Student: The target is peptide deformylase from Hyphomicrobiales: MTIRRILKFPHPDLRARAEVVTVFDDGLQQLVADLLDTMRDAPGIGITAPHVGVLKRVVVIELADGQGVRSYINPAIEWASDVLVRNMEGSVSMPGMNDEVERPAAIRIRYQDVSGTAQTQEADGLLAVCLQHEIDQLDGIFWLYRLSRLKRDRLIKRFEKQQRIQIA

The starting binder is a nanobody: QVQLQESGGGLVQAGGSLRLSCAASGSLSRFFAMGWYRQAPGKEREQVAGILRSGSTYYADSVKGRFTISRDNDTVYLQMNSLKPEDTAVYYCAAADAEGTYRRGDYDYWGQGTQVTVSS

Where do they meet?

Tutor: On target strand residues Glu78, Trp79, Ala80, Arg108, Glu122 and Ala123, and loop residues Ser81, Asp82, Val83, Ala105, Ala106 and Asp124. Numbering is sequential along each chain, with no antibody scheme. All structures and outcomes here are computed predictions, not measurements.

Student: The binder's Phe32, in CDR1, rests against target Trp79, Arg108 and Glu122. Where does F32P stand relative to the start?

Tutor: Far behind in predicted binding, with no reliable pose. Proline probably sacrifices the ring's broad contact and may distort the loop.

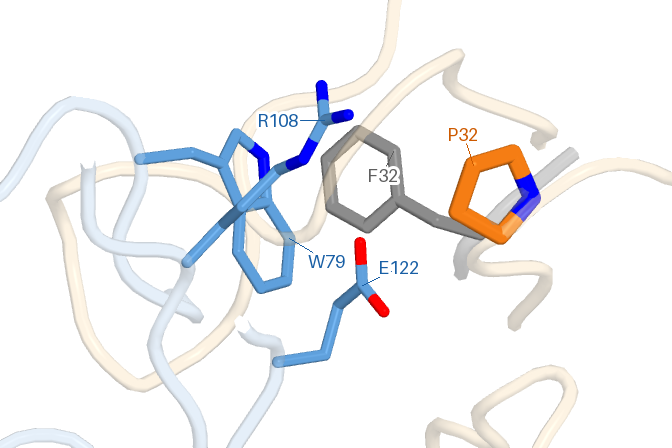
F32P overlaid on the earlier pose, with the old side chain gray, the new one orange, and target Trp79, Arg108 and Glu122 blue. In every panel, a dashed line is a polar contact in that particular model; only those that persist from model to model count as bonds in the text.

Student: Tyr107, in CDR3, lies against target Trp79. How does Y107W alter the interaction?

Tutor: The predicted interaction is enhanced, so the replacement is kept. Trp107 meets the same partner, and its larger ring system plausibly covers it better.

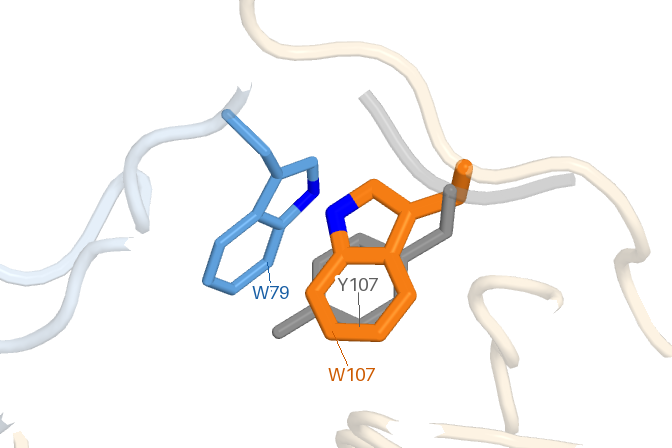
Y107W beside target Trp79.

Student: The binder's Phe32 and Trp107 both touch target Trp79. Would I regret ordering F32D with W107V?

Tutor: Probably; predicted binding gets far worse, and no dependable pose emerges. Removing both aromatic rings likely uncovers Trp79, though this step cannot apportion the blame.

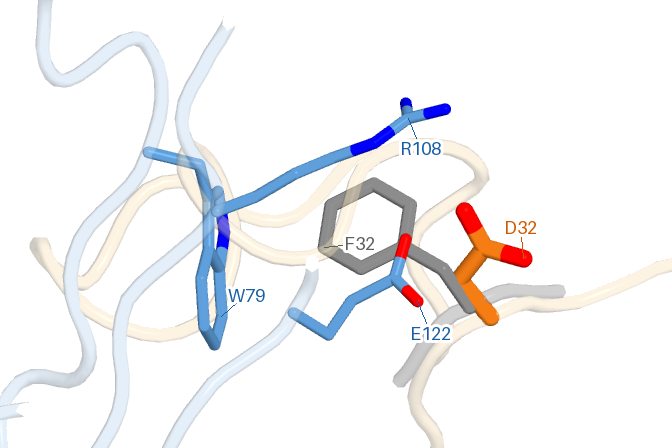
F32D overlaid on the earlier pose, with target Trp79, Arg108 and Glu122.

Student: Ala98, in CDR3, hydrogen-bonds through its backbone to target Arg108. Is A98W worth it?

Tutor: Probably not; binding is predicted to fall sharply. The backbone bond survives, but binder Arg53 loses a salt bridge to target Glu122, along with its proximity to Arg108. The added bulk may displace neighbouring side chains.

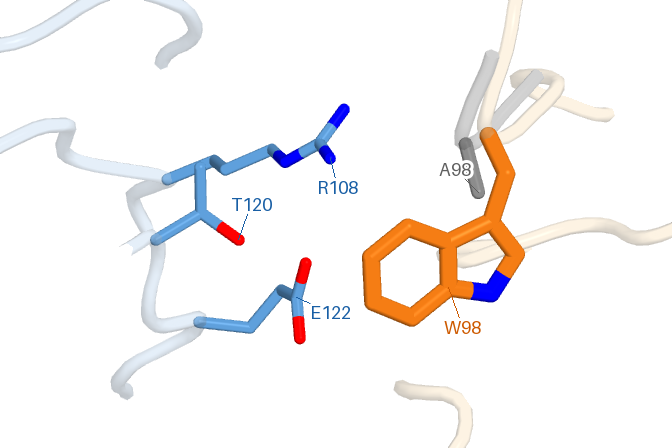
A98W with target Arg108, Thr120 and Glu122.

Student: Tyr102, in CDR3, leans on target Glu78. What is expected of Y102R?

Tutor: Binding is expected to improve, making this the best design so far. Arg102 forms a salt bridge with Glu78, whose negative charge presumably suits a cation better than a neutral ring.

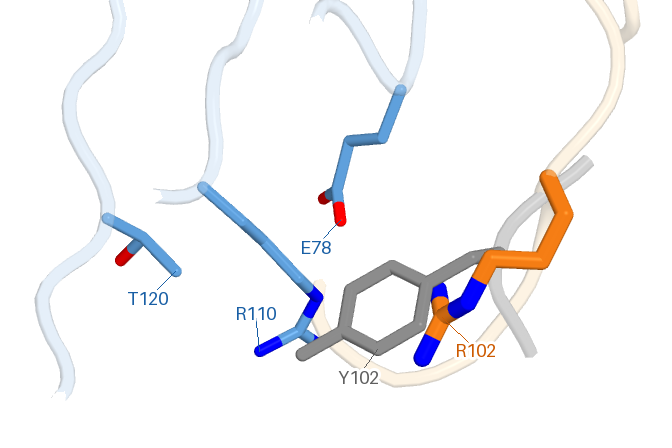
Y102R with target Glu78, Arg110 and Thr120.

Student: Its CDR3 neighbour Arg103 has no lasting contact with the target. Is binding better with R103K?

Tutor: No, it is predicted to be about the same. Lysine keeps the charge and likewise finds no steady partner, so Arg103 stays.

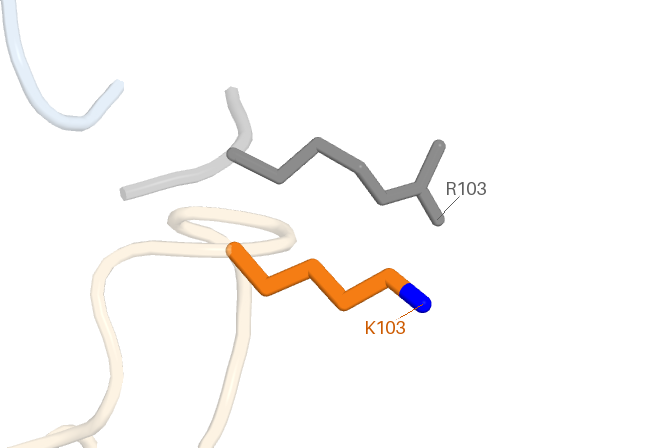
R103K, with the old binder overlaid on the new pose and no target residue near enough to draw.

Student: Ser56, in CDR2, only grazes target Asp124 in the best design so far. Where does S56Q stand?

Tutor: Behind, in predicted binding. Gln56 hydrogen-bonds to Asp124 and lies against it, but binder Leu52 loses its contact there. The longer side chain may gain its bond at a neighbour's expense.

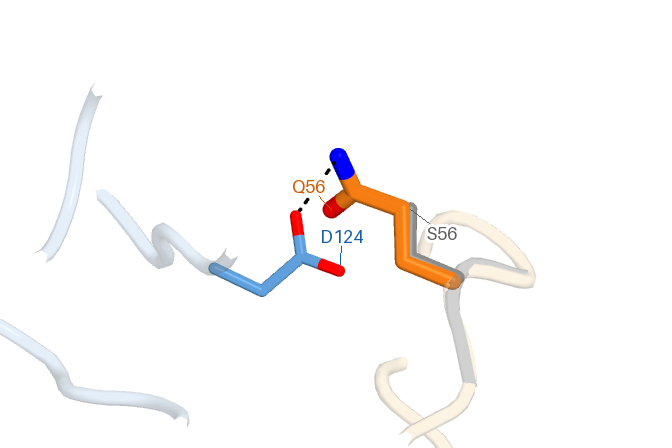
S56Q beside target Asp124.

Student: Binder Phe32 still covers target Trp79, Arg108 and Glu122, while Thr101 in CDR3 has no regular partner. How do F32N and T101S together alter the interaction?

Tutor: The modelled interaction is greatly diminished, without a convincing pose. Losing the Phe32 ring is the likelier cause, given the earlier steps, but T101S is not tested alone.

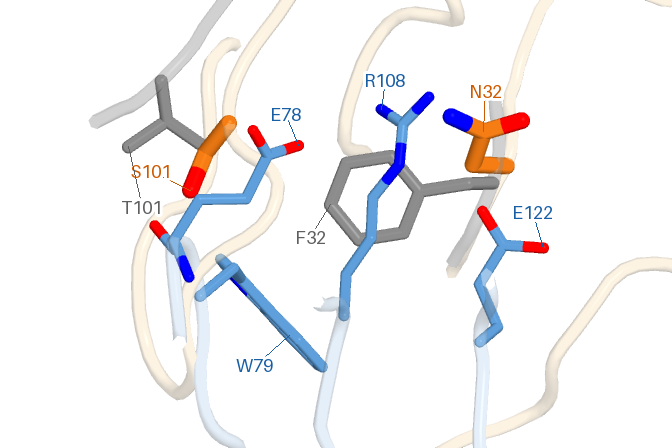
F32N and T101S overlaid on the earlier pose, with target Glu78, Trp79, Arg108 and Glu122.

Student: Binder Ser56 brushes target Asp124, and Gly105 in CDR3 brushes target Trp79 and Ala80. Would I regret S56N with G105N?

Tutor: Not really; predicted binding is about unchanged, and neither is kept. Asn56 touches and hydrogen-bonds to Asp124, while Asn105 bonds to target Asp82 and the Ala80 backbone. These bonds may merely repay the cost of shedding water, or the replacements may offset each other.

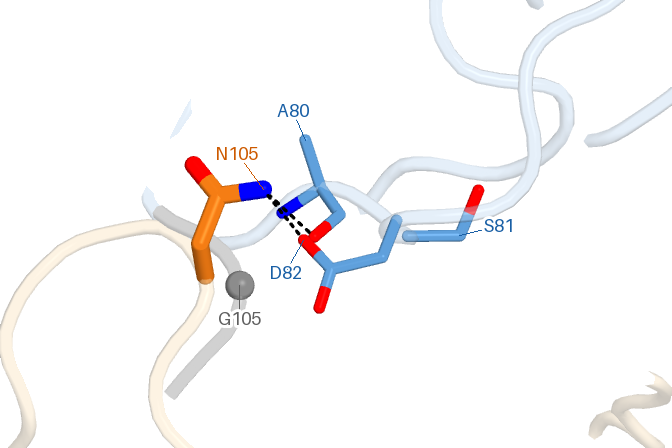
G105N with target Ala80, Ser81 and Asp82.

Student: Tyr58, in CDR2, sits on target Ser81, Val83, Ala105 and Ala106. The backbone of Asp106, in CDR3, hydrogen-bonds to target Trp79. Is Y58F with D106N worth it?

Tutor: Probably, yes. A gain in binding is predicted, and both are carried forward. Phe58 keeps the same partners. Asn106 retains the backbone bond, settles against Trp79 and hydrogen-bonds to the target's Ala80 backbone, although binder Ala98 loses its bond to target Arg108. Dropping a hydroxyl may suit the largely nonpolar patch, and a neutral amide may suit a site bordered by acids, but neither replacement can be credited alone.

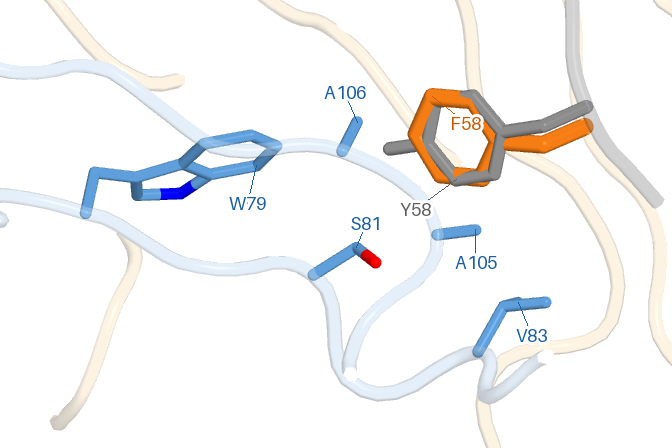
Y58F with target Trp79, Ser81, Val83, Ala105 and Ala106.

Student: Ala96, in CDR3, just reaches target Trp79. Is binding better with A96L?

Tutor: No, it is predicted to be much worse. Leu96 presses on Trp79 and contacts shift elsewhere: binder Leu52 trades target Asp124 for Glu122, for example, and binder Ala98 regains its bond. The larger side chain may push the interface out of its preferred fit.

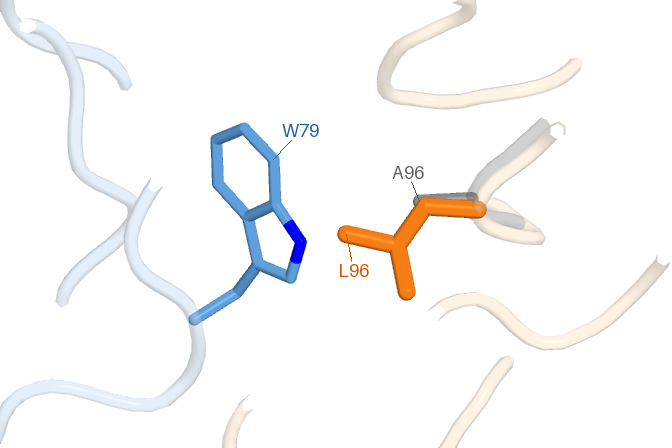
A96L beside target Trp79.

Student: Returning to binder Phe32, on target Trp79, Arg108 and Glu122, where does F32M stand?

Tutor: Far behind the best design so far, by prediction. Met32 reaches Trp79 and Arg108 but not Glu122, and new contacts from binder Arg102 and Arg104 do not compensate. A flexible hydrophobic chain seems a poor substitute for a flat ring.

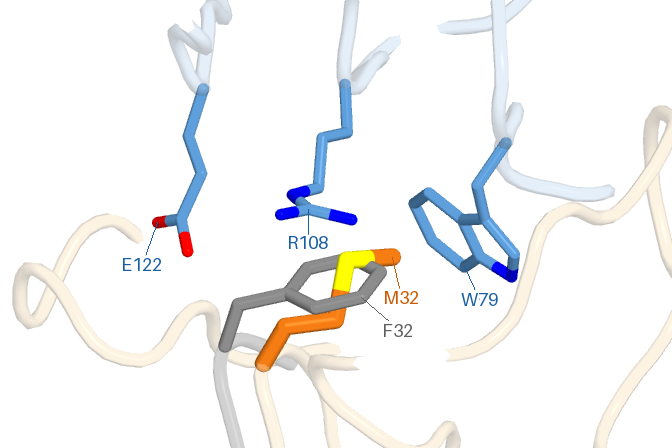
F32M with target Trp79, Arg108 and Glu122.

Student: Leu52, in CDR2, nestles against target Trp79, Ala106 and Asp124. How does L52H alter the interaction?

Tutor: The predicted interaction is severely diminished, with no trustworthy pose. Histidine is flatter and more polar, and probably fits this partly nonpolar spot badly.

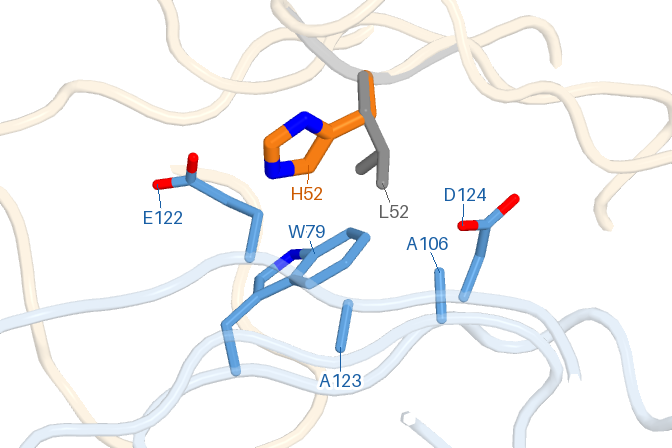
L52H overlaid on the earlier pose, with target Trp79, Ala106, Glu122, Ala123 and Asp124.

Student: Would I regret L52Y, replacing that same leucine with those same contacts?

Tutor: Probably; computed binding gets much worse, and the pose is again uncertain. Both rings falling short suggests that this space favors leucine's branched, nonpolar shape.

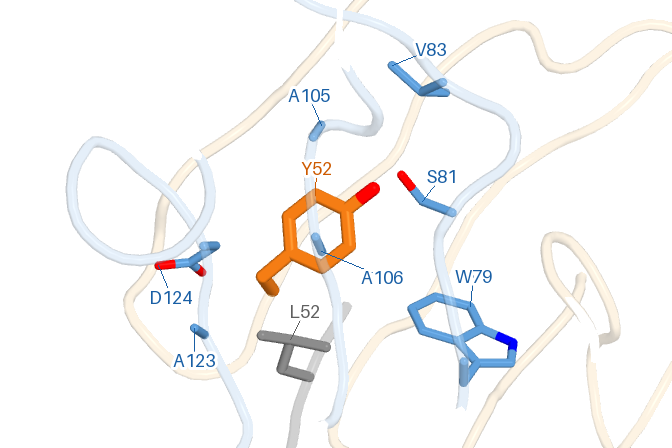
L52Y with target residues including Trp79, Ala106 and Asp124.

Student: Binder Ala96 still only skims target Trp79. What is expected of A96F?

Tutor: Binding is expected to be greatly impaired. Phe96 lies against Trp79, and binder Arg102 is no longer near the like-charged target Arg108. Those contacts do not explain the loss, though the similar result with leucine suggests limited room.

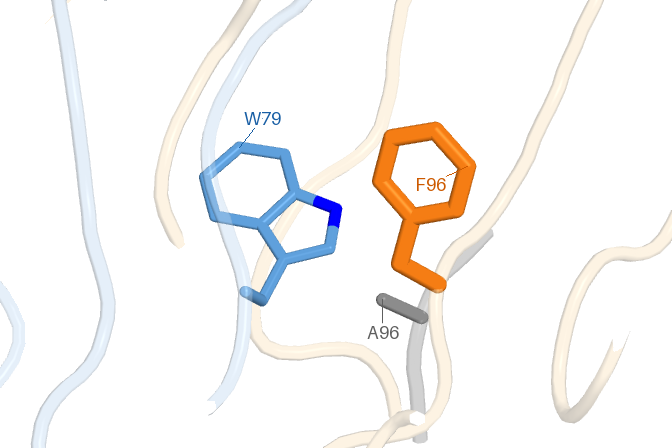
A96F beside target Trp79.

Student: Which design is best overall?

Tutor: The one carrying Y58F, Y102R, D106N and Y107W. It has a confidently modelled interface and is predicted to bind far better than the start: QVQLQESGGGLVQAGGSLRLSCAASGSLSRFFAMGWYRQAPGKEREQVAGILRSGSTFYADSVKGRFTISRDNDTVYLQMNSLKPEDTAVYYCAAADAEGTRRRGNWDYWGQGTQVTVSS

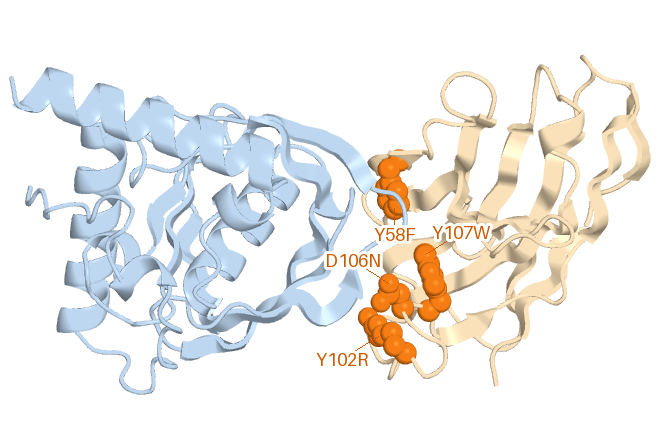
The final complex, with the target pale blue, the binder pale orange, and side chains that differ from the start as orange spheres.

Student: What does this target want from a binder?

Tutor: The predictions favor surrounding target Trp79 with well-fitted nonpolar side chains: the binder's aromatic Phe32 and Trp107, branched Leu52, and small Ala96. They favor a positive charge at binder position 102, facing target Glu78. As a pair, they also favor Phe58 on the target's Val83, Ala105 and Ala106 patch and neutral Asn106 by its Ala80 backbone. Binder Ala33 also touches Trp79, and framework Tyr37 and Gln47 hydrogen-bond to the target's Asp82 loop, though no step tests these.

The predictions argue against giving up the ring at binder position 32, putting polar rings at 52, lengthening 56 to glutamine, or adding bulk at 96 or 98. Extra hydrogen bonds alone do not ensure a predicted gain.